Designing a minibinder for a Brassicaceae MATH domain-containing protein

The surface that the binder covers is a stretch of helices and connecting loops, with hydrophobic side chains set among polar and charged ones. It belongs to a MATH domain-containing protein from Brassicaceae, and the sequence here may be a single domain of it. The binder has 75 residues in three helices. All structures and effects on binding below are computed, and none has been measured.

Target sequence: MNKSSLLQTSILYSQVGSVTRLFTKHPDIAVNVRPKNQLAKTTYMNLLLGLIKTLDKPLISITDTELSNAHSELIELTDVAGFKLDWLKTKLDEMSLERKKANADGSRVRELEDQIQNLKAELDEEKVKSASYAAKVLSLEKTV

Starting binder: MSLEEKKRIAKRADKRIIEALFEYVENPENRREALERLIEAAKELAEYGPYIDPELDEELEELLEELEEELEEME

A model of the two together, with the target as the first chain:
Amino acid sequence: MNKSSLLQTSILYSQVGSVTRLFTKHPDIAVNVRPKNQLAKTTYMNLLLGLIKTLDKPLISITDTELSNAHSELIELTDVAGFKLDWLKTKLDEMSLERKKANADGSRVRELEDQIQNLKAELDEEKVKSASYAAKVLSLEKTV
Amino acid sequence: MSLEEKKRIAKRADKRIIEALFEYVENPENRREALERLIEAAKELAEYGPYIDPELDEELEELLEELEEELEEME
Repeated sequence: MNKSSLLQTSILYSQVGSVTRLFTKHPDIAVNVRPKNQLAKTTYMNLLLGLIKTLDKPLISITDTELSNAHSELIELTDVAGFKLDWLKTKLDEMSLERKKANADGSRVRELEDQIQNLKAELDEEKVKSASYAAKVLSLEKTV
Repeated sequence: MSLEEKKRIAKRADKRIIEALFEYVENPENRREALERLIEAAKELAEYGPYIDPELDEELEELLEELEEELEEME
């Protein structure tokens, strides 16, 4: 029964300044937040701060699981809780596209490496045939 | 004061910051009062927050100066 630690969250100390400036400068991001319960508001605020922290990391440091979770978290923050987070959605979409391009490039390299191996095998077969013909020709010349 | 009580005060301050921010956002007519509560909670967090999570105290001091200036500009 000690699962309440997942619901008992605090603002990361290093992010208090950033979030305070964000809300005081841009209150529109939170003006339509739907939950009225203070625990729910705190939980969603910490979810938002965690998402912002994740998306501030260099893309190479972010796992595919973290990116997938970020998409789900953003949907919950915007569609369920009512935060207006257009700039975060744009950032996440850009990061996801860049990850997709990087994955595709790596897949293409592996595909080309496979093709090279197949061509090498084919070349080796032709070299064996060529050596075999040369040996047979030489043998036939000696019979004579 | 015990270490556990210091941590409890810091967690309370953190919660109060969130409450004040939502009050600031949701009630434009009461922003002066919300900002006063925010400043009070930020002062508590600056004093007791390091007992929970070692952080840069100077960043909260800068924040407090900014909030105090904003409060002085309000009517």

What does V25->S do in the binder's first helix? Predicted affinity increases. Valine rests against target F23, P27, A30 and V31. Serine still touches F23 and A30, and adds hydrogen bonds to the backbone of P27, I29, A30 and V31. A small hydroxyl group probably suits this loop because it can reach backbone groups that valine cannot bond to. This mutant becomes the best design so far.

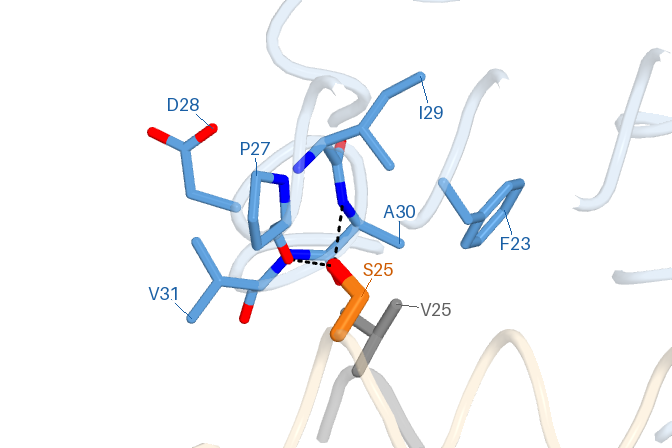
V25->S beside target F23 and the P27 to V31 loop, with the old side chain gray, the new one orange and target residues blue. In every panel, a dashed line is a polar contact in that particular model; the discussion ignores those that don't recur across predictions.

How does L56->F + L60->E + E66->Q in the third helix fare? It scores below the best design so far. F56 meets target Y13 as leucine did, and position 60 only grazes the target before and after. Neutral Q66 gives up the salt bridge to target R21, though the decline cannot be assigned to any one replacement.

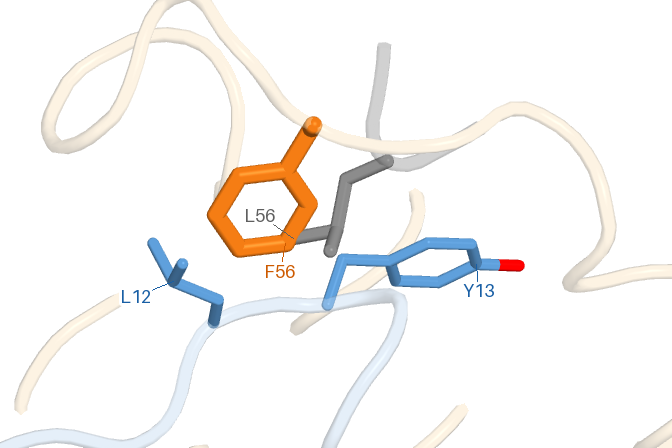
L56->F near target L12 and Y13, with the old binder laid onto the new pose.

What follows from L21->A in the first helix? Predicted affinity decreases sharply. Leucine lies against target V19, T20 and F23, whereas alanine reaches only F23. The short methyl group probably leaves this largely nonpolar patch poorly filled.

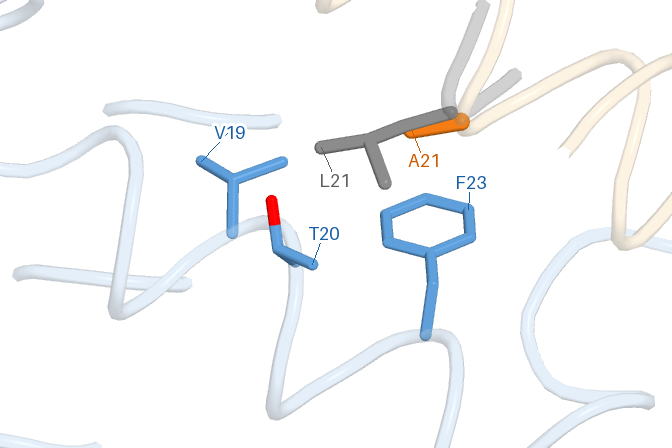
L21->A with target V19, T20 and F23.

And F22->G, one position along? This mutant is expected to be a much weaker binder. The phenylalanine ring sits among target F23, A30, V33, K41, M45 and F83, and glycine keeps none of those contacts. Binder S25 also loses its hydrogen bond to target I29. An emptied pocket is the likely cause, and glycine may loosen the helix too.

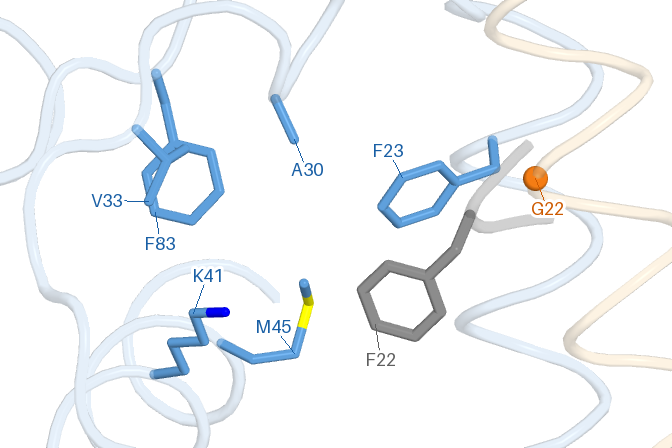
F22->G with target F23, A30, V33, K41, M45 and F83.

What happens with S25->V + R31->W? The pair is predicted to be very damaging. Valine removes the serine's hydrogen bonds to the target loop. In the binder's second helix, R31 touches target P27 and bonds to its backbone, while tryptophan finds no lasting contact. The binder shifts on the target, plausibly because both polar attachments to the loop are gone.

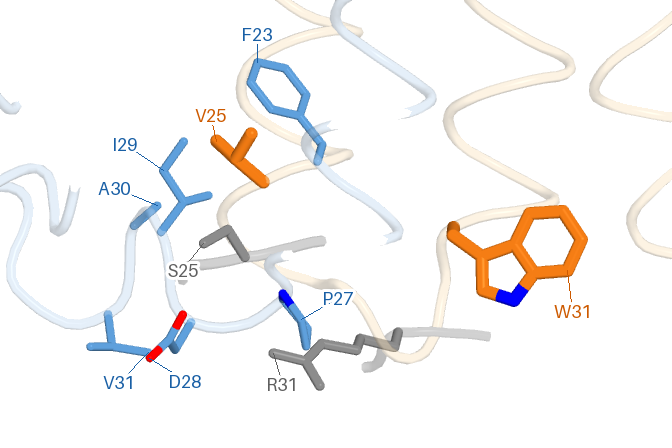
S25->V + R31->W beside target F23 and the P27 to V31 loop.

How does R31->E do by itself? Predicted affinity decreases. Glutamate loses the arginine's hold on target P27, and binder S25 loses its bond to target V31. Unlike arginine, a glutamate side chain cannot donate a hydrogen bond to a backbone carbonyl, and its charge may sit poorly near target D28.

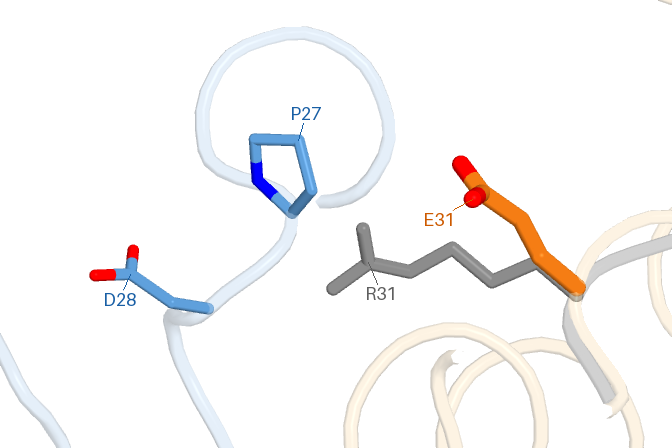
R31->E with target P27 and D28.

Where does F22->L + L56->S land? It scores below the best design so far. L22 touches target K41, T42 and M45, but misses F23, A30, V33 and F83, which the ring reached. S56 lets go of target Y13. Both replacements reduce hydrophobic contact, so either could contribute.

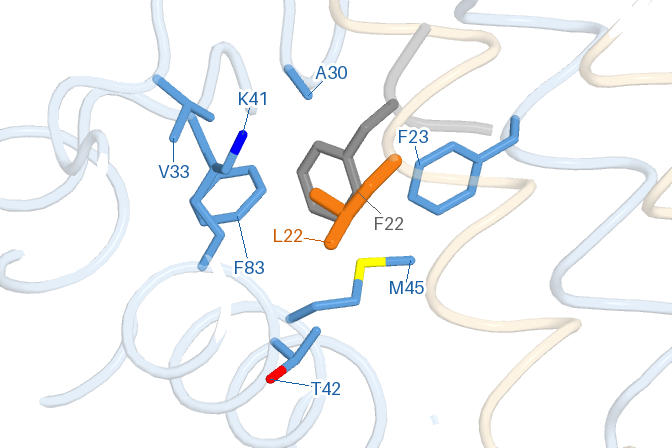
F22->L with target F23, A30, V33, K41, T42, M45 and F83.

What comes of the aromatic set R31->W + L56->Y + E66->Y? A much weaker binder is expected. W31 loses the bond to target P27, Y56 only brushes target Y13, and Y66 trades the salt bridge with target R21 for a faint contact with T24. None of these rings appears to find a snug site.

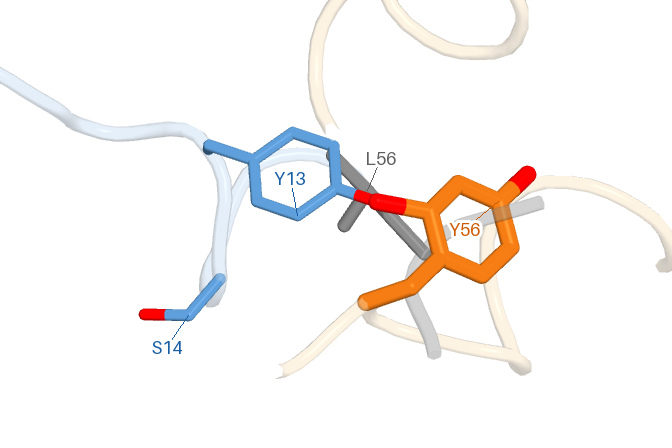
L56->Y with target Y13 and S14.

What is the effect of L21->H? It is predicted to be very damaging. Histidine keeps the leucine's contacts with target V19, T20 and F23 and even hydrogen bonds to T20, so the local contacts do not explain the result. Burying a polar ring may cost more than the bond repays. Elsewhere, binder Y24 parts from target T24, and binder E66 loses its salt bridge.

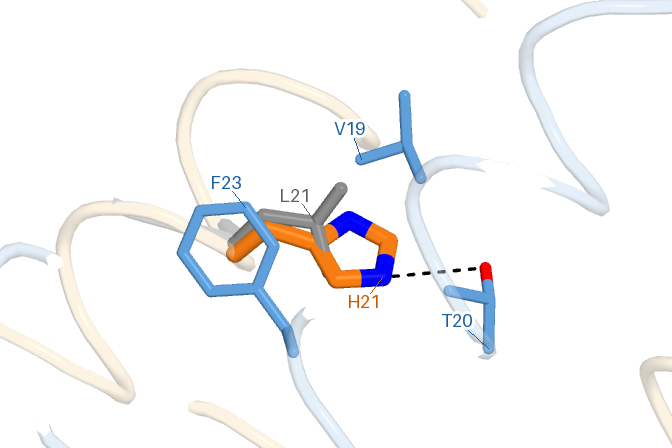
L21->H with target V19, T20 and F23.

How does I18->L + F22->L + L67->K compare? It scores far below the best design so far. In the first helix, position 18 moves from target S10, I11 and T42 to L12, M45 and L49, while L22 again reaches only part of the ring's pocket. In the third, K67 keeps target T20 and adds T24. Losing the ring probably contributes, but its share is not isolated.

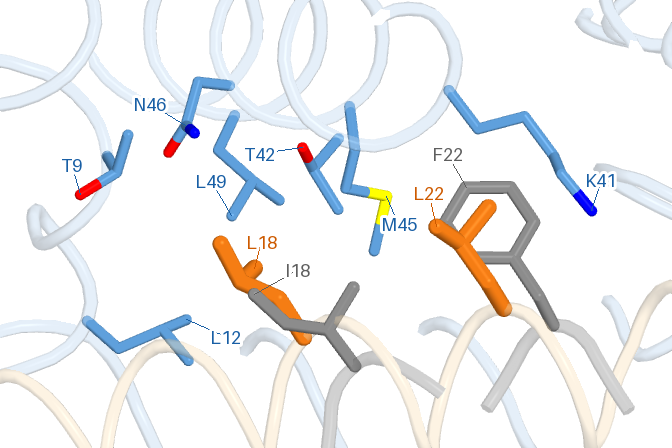
I18->L + F22->L with target T9, L12, K41, T42, M45, N46 and L49.

What about K15->A + F22->W? The pair is predicted to be advantageous. In the first helix, alanine drops the lysine's contact with target Q38. Tryptophan lies against target A30, V33, K41, M45 and F83, though no longer F23. Nearby, binder E26 and P28 gain contacts with the target loop, and binder R31 forms a salt bridge with target D28. The larger ring may fill the pocket better, although neither replacement is tested alone. Both are carried forward.

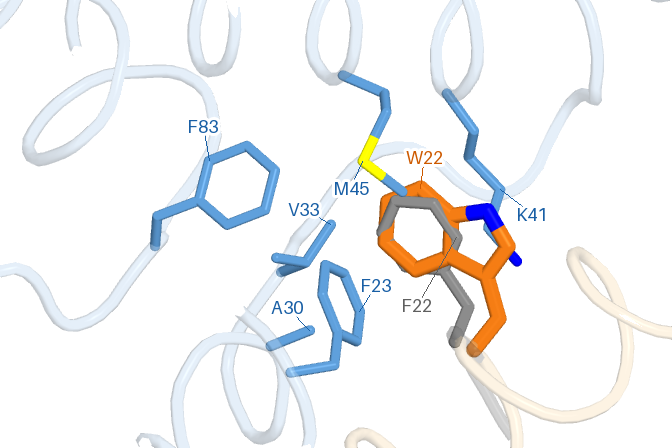
F22->W with target F23, A30, V33, K41, M45 and F83.

What does K11->L + I52->V + D57->L bring? Predicted affinity increases. Where lysine only skimmed the target, L11 in the first helix settles against target L6 and L7, and its backbone hydrogen bonds to Y13. V52 in the second helix keeps contact with target Y13, and position 57 in the third has no lasting contact either way. Binder A10, R12 and D14 also gain contacts, although the salt bridge to target D28 goes. A closer fit along the first helix may explain the gain, and all three replacements are kept.

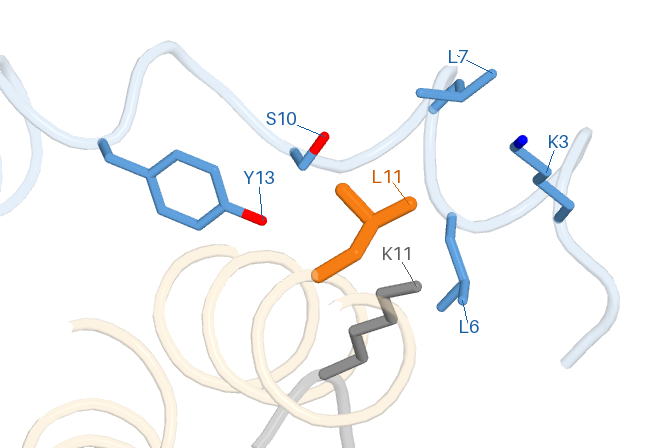
K11->L with target K3, L6, L7, S10 and Y13.

How does the design respond to L11->K + D14->Q + A15->K? The set is predicted to be tolerated, with about the same affinity, and is not adopted. K11 loses target L6 and L7, and K15 loses the contacts that alanine now makes with target L6 and T9. The backbone bond to target Y13 survives, and Q14 bonds to the backbone of target I11 as aspartate did. This cautions against crediting the previous gain to L11 alone.

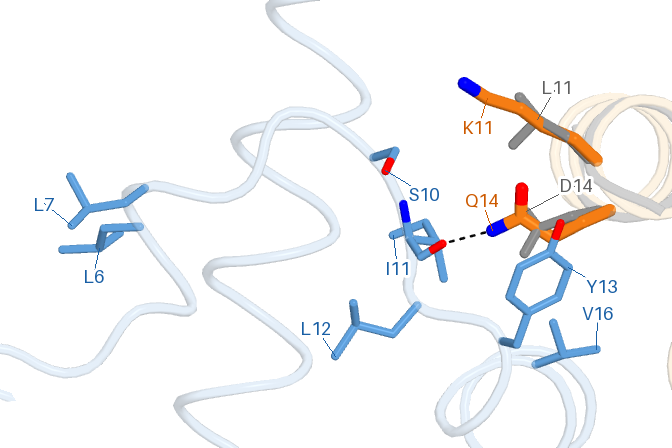
L11->K + D14->Q with target L6, L7, S10, I11, L12, Y13 and V16.

What results from I17->T + S25->F? Predicted affinity decreases steeply. In the first helix, threonine loses the isoleucine's contact with target V16. F25 has no hydroxyl to bond to the loop and lies against target V19, F23 and M45 instead. The binder changes position, which suggests that the ring cannot fit where serine sat.

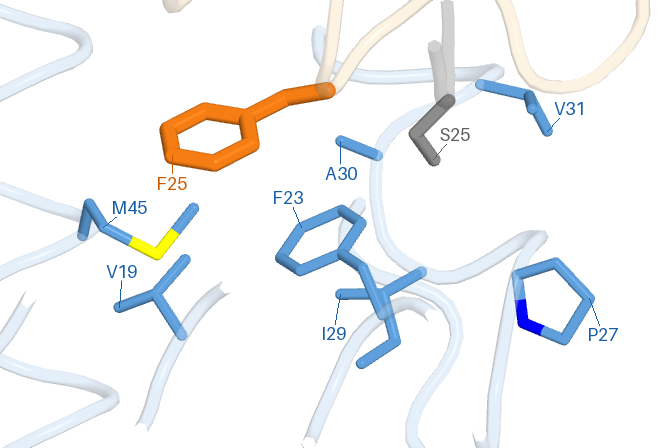
S25->F with target V19, F23, P27, I29, A30, V31 and M45.

Where does R8->H + E19->K + E66->M stand? It scores about level with the best design so far, which stays in place. In the first helix, position 8 remains at the fringe, and K19 touches target T9 more lightly than glutamate did. M66 only grazes target R21 and T24, so the salt bridge to R21 seems dispensable in this combination.

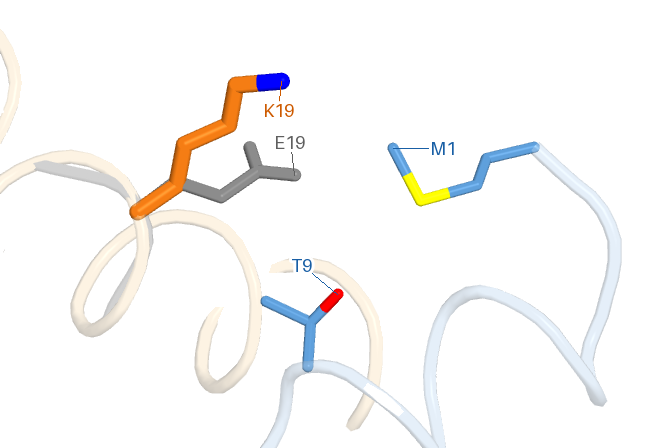
E19->K with target M1 and T9.

How does R8->E + I18->Q + V52->I turn out? It is expected to be a weaker binder. E8 loses the arginine's faint contacts, and I52 still meets target Y13. Q18 hydrogen bonds to target T42 and the backbone of T9, but gives up the isoleucine's contact with target M45. Those bonds may not repay the burial of a polar amide, though the other replacements could also matter.

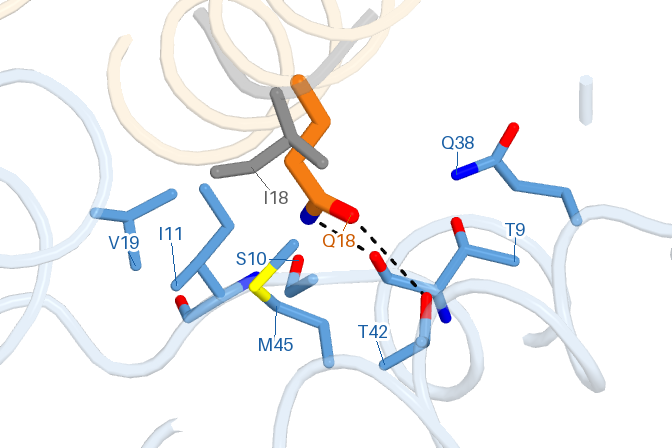
I18->Q with target T9, S10, I11, V19, Q38, T42 and M45.

What does E66->V do alone? Predicted affinity decreases. Valine loses the salt bridge to target R21 and makes no lasting contact, while distant binder L11 leaves target L6 and L7. Since the mutant carrying M66 is tolerated, lost charge may be only part of the reason. Valine's short reach and poor helix-forming tendency could also count.

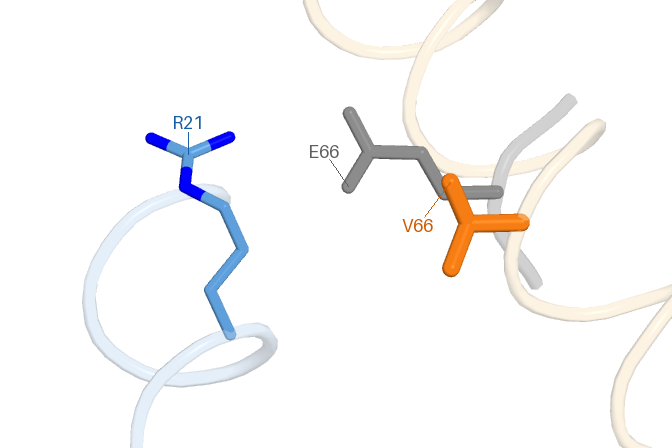
E66->V with target R21.

The best design overall carries K11->L + K15->A + F22->W + V25->S + I52->V + D57->L. It is expected to be a much stronger binder than the start, and its interface is modelled with confidence.

Final binder: MSLEEKKRIALRADARIIEALWEYSENPENRREALERLIEAAKELAEYGPYVDPELLEELEELLEELEEELEEME

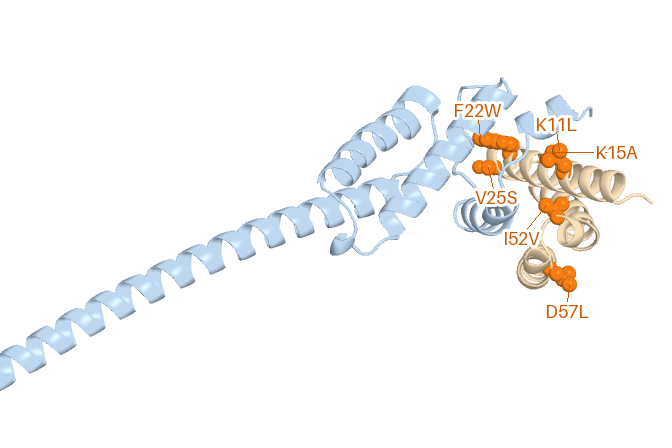
The whole final complex, with the target pale blue, the binder pale orange and side chains that differ from the start as orange spheres.

Against this target, the predictions favor an interface built around binder positions 21, 22 and 25. They favor leucine at 21 against target V19, T20 and F23, a large aromatic ring at 22 in the pocket around target V33, M45 and F83, and serine at 25 to bond to the backbone of the target's P27 to V31 loop. Arginine at binder position 31 supports that hold on the loop. With less certainty, they favor isoleucine at 17 and 18 and glutamate over valine at 66, while binder positions 8, 11, 14, 15 and 19 allow some variation.

The choices to avoid in the binder, by the same predictions, are a tiny or polar side chain at 21, loss of the ring at 22, a hydrophobic or bulky residue at 25, and glutamate or tryptophan at 31. New hydrogen bonds appear to help at the target loop, but not where a polar side chain takes the place of a well-seated hydrophobic one.